Fitting a minibinder to a Marinobacter DUF6285 protein

How does a small protein cover greasy side chains while also satisfying the charges and backbone groups around them? That is the problem posed by this largely helical site on a DUF6285 domain-containing protein from Marinobacter.

The target: MKTSRPDAGALLATARQELLDTVLPEVSGALKYQVLMTANAMKIAAREIETGASTEQRILDSIGKLYAELLPDHAGNTDEQALADDIRNRRLPTEDERLYDLLLAITRNKLQISNPKYLKDR

The starting binder, 65 residues long: DFFLPQKMGIRLLKKFEKGEAKNPDDAELRRAINDMFANFMTMEELPVEEQEAAFEAIEEAEEEE

Backbone model:
């Protein structure tokens, strides 16, 4: 059963809002930029807490599916690190469209957490 | 910079789009984009100071193309 107290994501969202509502109007110049960057980092961290695990699982599932198609006899890990290593060592077909689509999809999934507005209408 | 993974992700997305539009059959470009992706994946897991070094290495690789 889940607790009723605020989770870490909710605390970050509240702290971010207080920073923007209370501190931001009182600062200017370079300090204003630092406050905005700090608030943005809080927002990204809150998204990571909220959706990071499900995003990670979706990525892992799609990597596993690619390995089942392209390297069905693969015995090792099929996580992000294995993918990066196998790309660098040319164990995966560089020109394969399924690989291209996977890498693009992973990149978009990562940006959904850090920059969701950038992805809008793309 | 706190947001190097964000910057790399955006650059990588643009490279995928540019590679597809410009020359989808260019094996050399596909290999370079794939290597850039691999560096992005390992960079995201690093402390901030190591991320800066990894980002600089990606920049140098792009300049050699």

All structures and binding effects here are computed, not measured. Each step edits the template, the best design so far, and is compared with it.

Q: Binder Asn39, in helix 2, hydrogen-bonds to target Arg88. Does binding rise after N39A?

A: No, predicted binding falls sharply, and no reliable pose emerges. Alanine's side chain cannot hydrogen-bond, so the link to Arg88 probably matters.

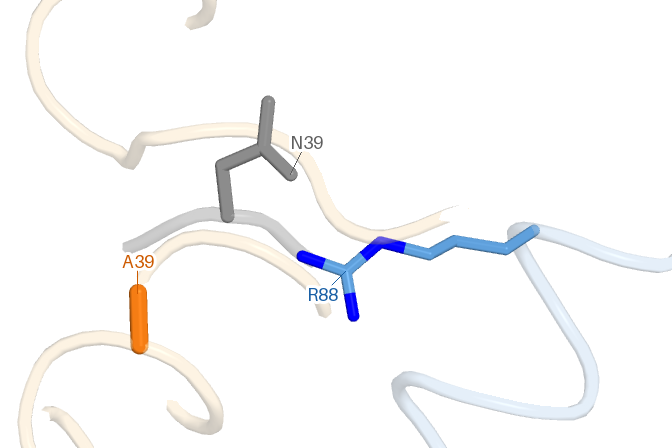
N39A overlaid on the template's pose beside target Arg88, with the old side chain gray, the new orange and target residues blue. In every panel, a dashed line is a polar contact in that particular model; some don't hold up in repeat predictions, and the text doesn't count them.

Q: Binder loop residues Phe2, Pro24 and Asp25 make no lasting target contact. Which way do F2I, P24K and D25N shift affinity?

A: Upward, by prediction, and all three enter the template. Lys24 pairs with target Glu97 and rests on target Tyr100, Ile2 grazes target Ala41, and Asn25 stays free. Lysine's long, positively tipped chain suits its neighbours, though no edit earns separate credit.

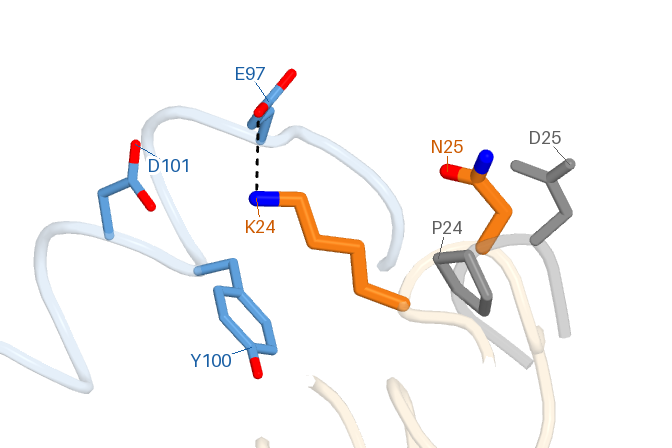
P24K and D25N near target Glu97, Tyr100 and Asp101.

Q: Binder Thr42, in helix 2, hydrogen-bonds to and leans on target Arg88. Say we make T42E: gain, loss or no real change?

A: A large predicted loss. Glu42 forms a salt bridge with Arg88, while binder Glu44 nears the like-charged target Glu80 and some packing disappears. These contacts do not clearly explain the drop.

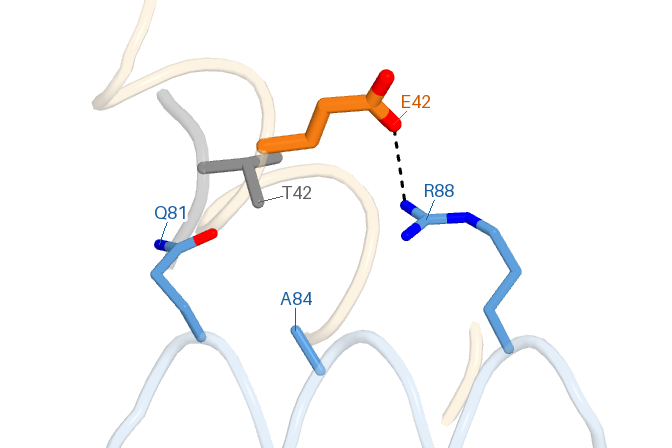
T42E with target Gln81, Ala84 and Arg88.

Q: Binder Glu20 brushes target Tyr100, Phe40 lies against target Thr107 and Lys110, and Met41 meets target Glu80, Gln81, Ile106 and Lys110. Do E20D, F40V and M41S strengthen binding?

A: No, computed binding drops steeply, without a dependable pose. Shrinking two neighbouring hydrophobic side chains may strip helix 2 of packing.

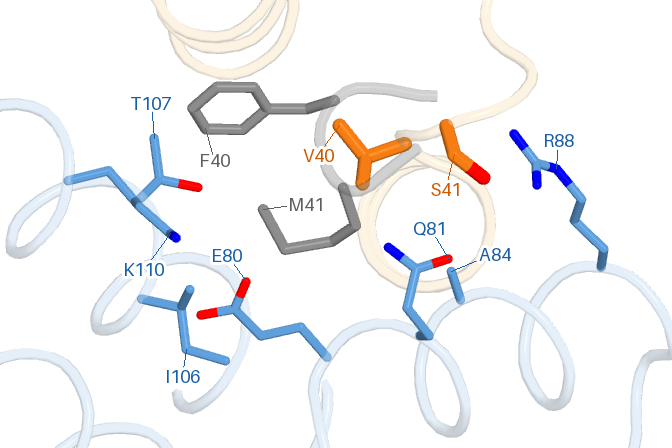
F40V and M41S overlaid on the template's pose near target Glu80, Ile106, Thr107 and Lys110.

Q: Binder Ile10, in helix 1, rests on target Tyr118. Where does I10V move affinity?

A: In neither direction, by prediction, so Ile10 stays. Valine still reaches the ring, suggesting that the extra carbon adds little.

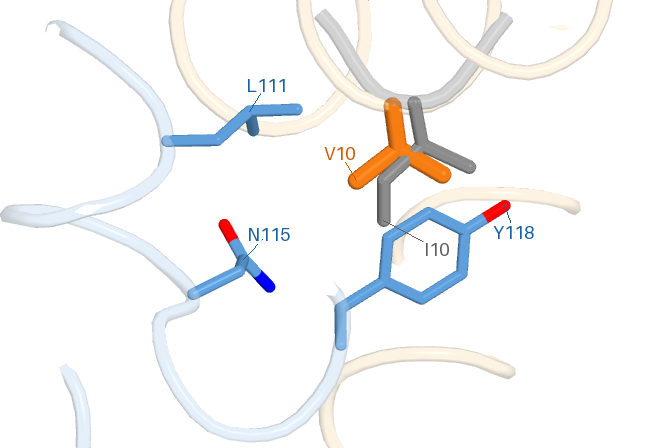
I10V with target Leu111, Asn115 and Tyr118.

Q: Binder Phe40 sits against target Thr107 and Lys110. Suppose we make F40Y: gain, loss or neither?

A: A predicted gain, and Tyr40 joins the template. It keeps Lys110 but leaves Thr107. A ring with a polar tip may suit lysine's part-greasy, part-charged chain, though it shows no new hydrogen bond.

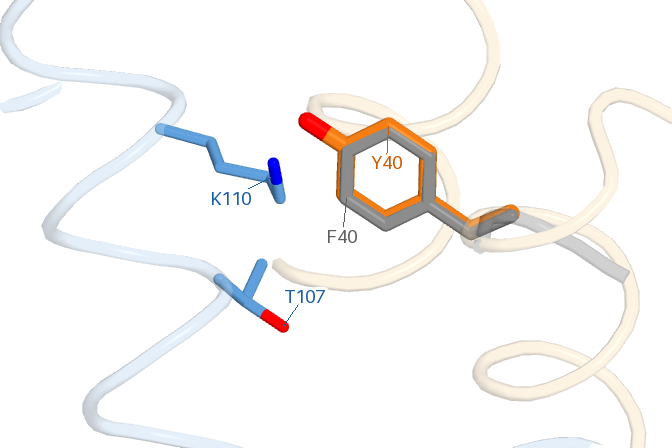
F40Y with target Thr107 and Lys110.

Q: Binder Ile2 grazes target Ala41, Lys24 rests on target Tyr100, and Asn34, in helix 2, hydrogen-bonds to target Thr94's backbone. Does binding rise with I2E, K24L and N34P?

A: No, it is predicted to fall far. Glu2 only skims the target and Leu24 loses contact. Pro34 nestles against target Ile87, Thr94, Leu99 and Leu103, but forfeits the hydrogen bond and may strain its helix.

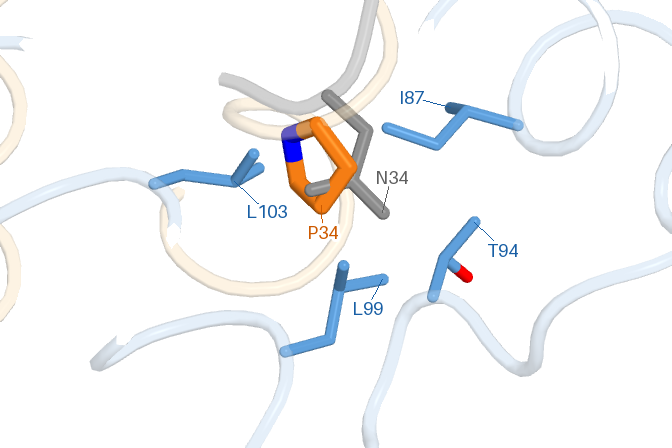
N34P with target Ile87, Thr94, Leu99 and Leu103.

Q: Binder Gln6, in helix 1, touches target Ser114 and Asn115, Ile10 touches target Tyr118, and Asn34 bonds to target Thr94. Which way do Q6D, I10V and N34F push affinity?

A: Downward, in the model. Asp6 hydrogen-bonds to Ser114, Val10 keeps Tyr118, and Phe34 trades its backbone bond for packing on target Thr94, Leu99, Tyr100 and Leu103. That trade is a plausible cost.

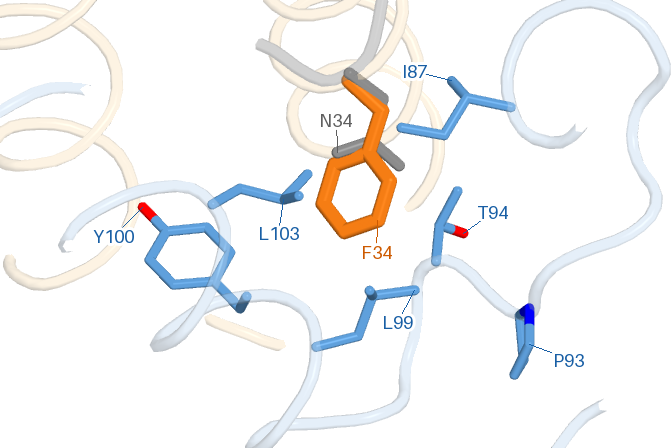
N34F with target Thr94, Leu99, Tyr100 and Leu103.

Q: Binder Asn34 bonds to target Thr94, Met41 lies on target Glu80, Ile106 and Lys110, and Glu64 is free. Do N34L, M41L and E64P bring gain, loss or neither?

A: A predicted loss. Leu34 packs without hydrogen-bonding, Leu41 exchanges Lys110 for target Leu83 and Ala84, and Pro64 stays free. Again, the missing backbone bond is a suspect.

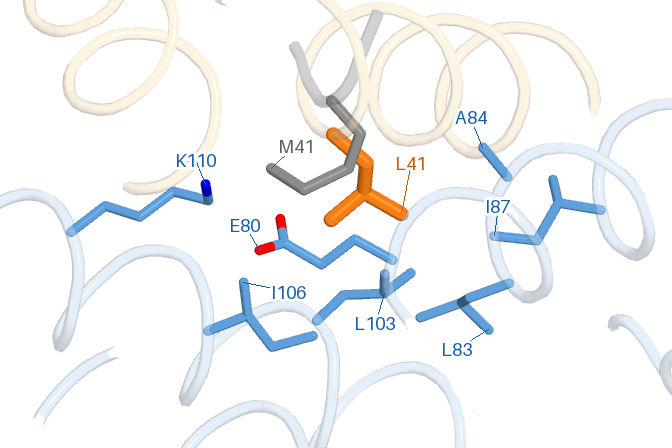
M41L with target Glu80, Leu83, Ala84, Ile106 and Lys110.

Q: Binder Lys24 rests on target Tyr100, Asn34 bonds to target Thr94, and Glu59 has no steady partner. Do K24E, N34L and E59A raise binding?

A: No, predicted binding plunges, and the pose is uncertain. Beyond the loss of asparagine, Glu24 might repel target Glu97.

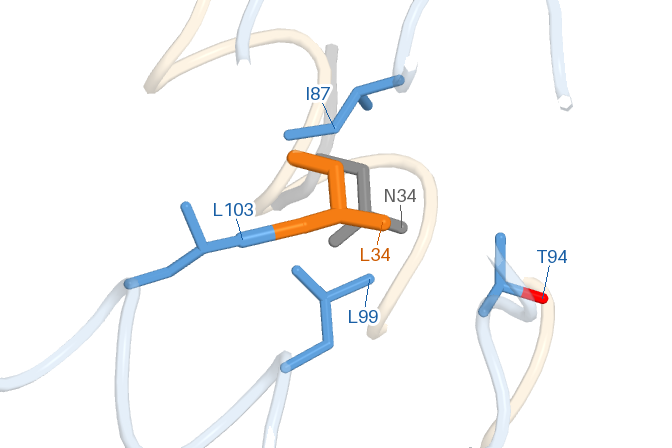
N34L with target Ile87, Thr94, Leu99 and Leu103.

Q: Binder Phe3 touches target Met37 and Asn40, Ala27 grazes target Glu95, and Ile58, in helix 3, has no steady target contact. Where do F3L, A27K and I58N take affinity?

A: Far downward, by prediction. Leu3 keeps both partners, Lys27 leans on Glu95, and Asn58 stays clear. The contacts explain little; polar Asn58 may weaken the binder's own core.

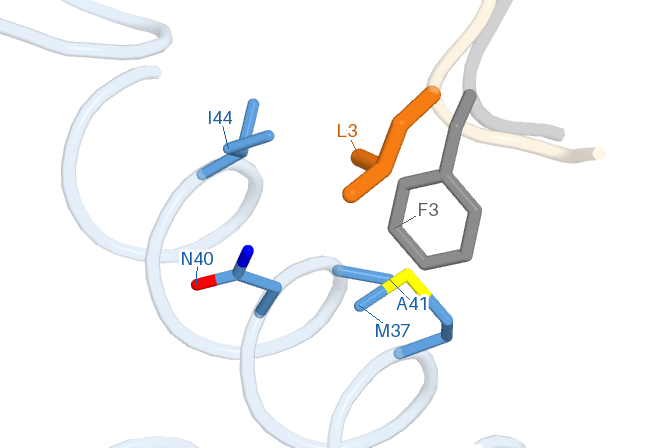
F3L with target Met37, Asn40, Ala41 and Ile44.

Q: Binder Leu12 packs against target Thr107, Ala38 meets target Ala84 and Arg88, and Glu62 is free. Say we introduce L12R, A38Q and E62W: gain, loss or neither?

A: A heavy predicted loss. Arg12 loses contact, Gln38 hydrogen-bonds to Arg88 and Ala84's backbone, and Trp62 reaches target Tyr118. The pose shifts, perhaps because the larger side chains cannot fit the original arrangement.

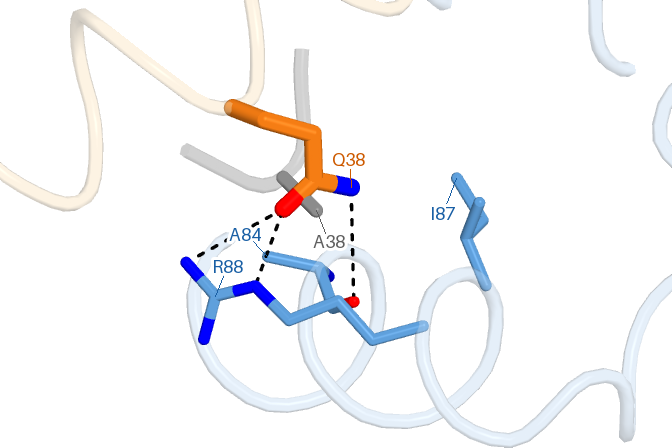
A38Q with target Ala84, Ile87 and Arg88.

Q: Binder Asn34 hydrogen-bonds to target Thr94's backbone. Does N34F alone increase binding?

A: No, modelled binding falls sharply. Phe34 contacts target Ile87, Thr94, Leu99 and Leu103, while binder Glu20 and Lys24 lose their links to target Tyr100. Greasy contact apparently cannot replace this small polar anchor.

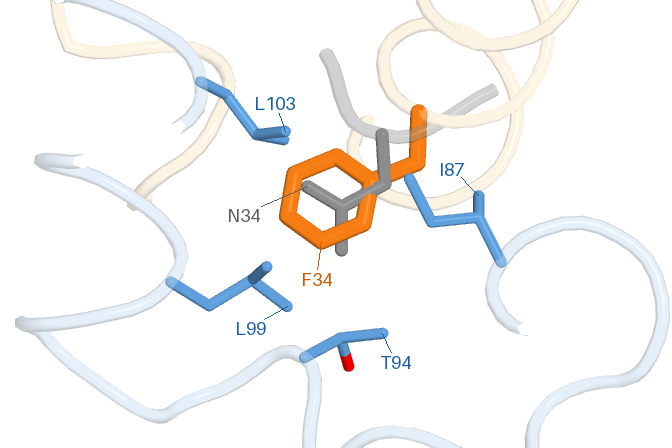
N34F with target Ile87, Thr94, Leu99 and Leu103.

Q: Binder Gly9 skims target Thr107 and Leu111, Arg30 bonds to target Glu95's backbone and touches target Tyr100, and Met41 meets target Glu80, Ile106 and Lys110. Which way do G9Y, R30K and M41Q shift affinity?

A: Steeply downward, by prediction, with no trustworthy pose. Tyrosine may crowd glycine's space, and lysine offers fewer hydrogen-bond donors than arginine, but the causes cannot be separated.

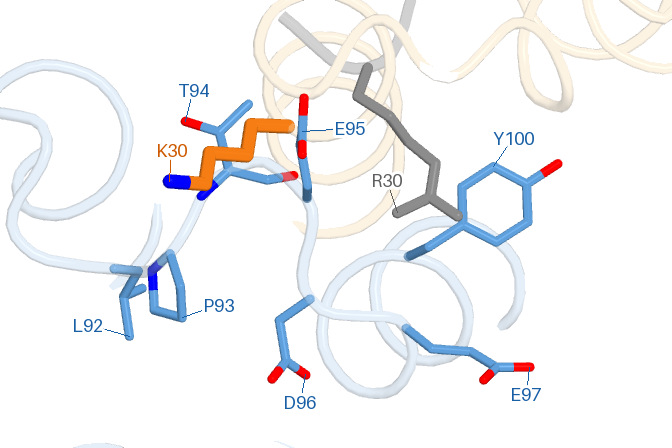
R30K overlaid on the template's pose near target Thr94, Glu95, Glu97 and Tyr100.

Q: Binder Glu20 hydrogen-bonds to target Tyr100, Met41 lies on target Glu80, Ile106 and Lys110, and Glu65 is free. Are E20V, M41K and E65F a gain, a loss or neither?

A: A large computed loss. Val20 only brushes Tyr100, Phe65 stays free, and Lys41 sits near Lys110. Repulsion and the lost hydrogen bond may both contribute.

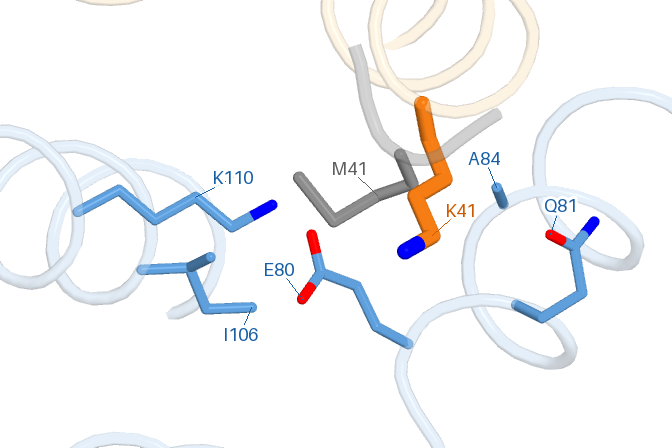
M41K with target Glu80, Ala84, Ile106 and Lys110.

Q: Binder Phe55, in helix 3, has no lasting target contact. Does binding rise after F55S?

A: No, predicted binding drops greatly, and no convincing pose remains. Interface contacts cannot explain this; the ring may support the binder's fold.

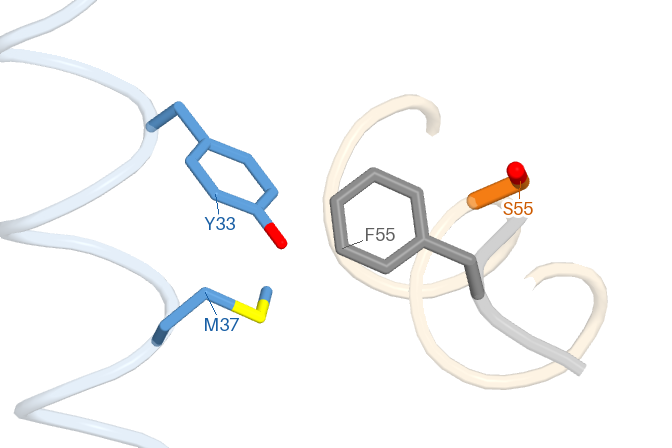
F55S overlaid on the template's pose, with target Tyr33 and Met37.

Q: Binder Gln6 touches target Ser114 and Asn115, Met41 meets target Glu80, Ile106 and Lys110, and Thr42 bonds to target Arg88. Where do Q6D, M41I and T42E move affinity?

A: Upward, by prediction, and all three are kept. Asp6 hydrogen-bonds to Ser114 and Asn115, Ile41 settles on target Glu80, Gln81 and Ala84, and Glu42 pairs with Arg88. Q6D and T42E each appeared in losing designs, so their value may depend on the accompanying edits.

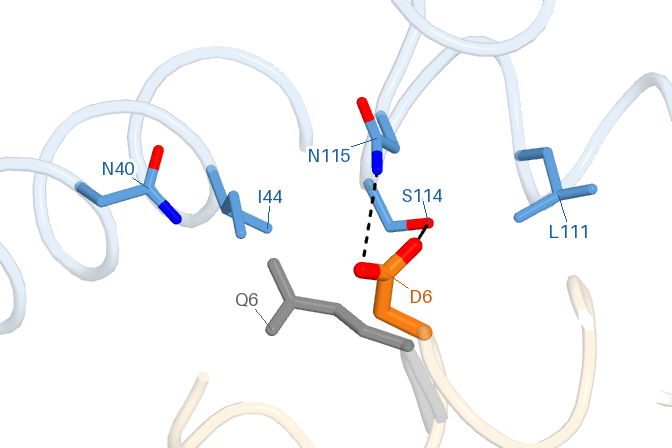
Q6D with target Ser114 and Asn115.

This template is the best design overall, with a confidently modelled interface and far better predicted binding than the start. It carries F2I, Q6D, P24K, D25N, F40Y, M41I and T42E.

Its sequence: DIFLPDKMGIRLLKKFEKGEAKNKNDAELRRAINDMFANYIEMEELPVEEQEAAFEAIEEAEEEE

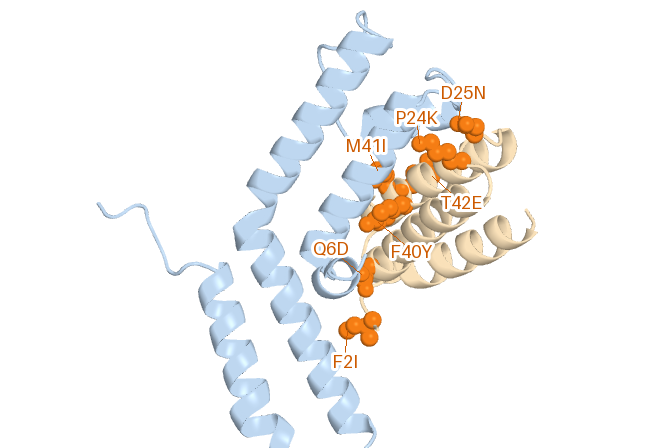
The final complex, target pale blue and binder pale orange, with side chains changed from the start as orange spheres.

What does this target want? The predictions favor hydrophobic packing pinned by polar contacts. Binder Leu13 covers target Leu111 and Tyr118, Phe16 covers target Tyr100, Leu103 and Leu104, and Phe37 covers target Leu83, Ile87, Leu103 and Ile106. Binder Glu17 and Asp35 pair with target Arg122 and Arg90. None of these five was edited, so their importance is inferred from the structure.

Single edits give firmer support to binder Asn34 for target Thr94's backbone, Asn39 for target Arg88, Tyr40 against target Lys110, and Phe55 outside the interface. Binder position 10 accepts isoleucine or valine. Lys24, Asp6, Ile41 and Glu42 are favored only as parts of combinations.

The predictions discourage trading the polar anchors for hydrophobic side chains or stripping hydrophobic residues from helix 3. With less certainty, they also warn against bulk at binder positions 9 and 38, and a polar or positive side chain at binder position 41.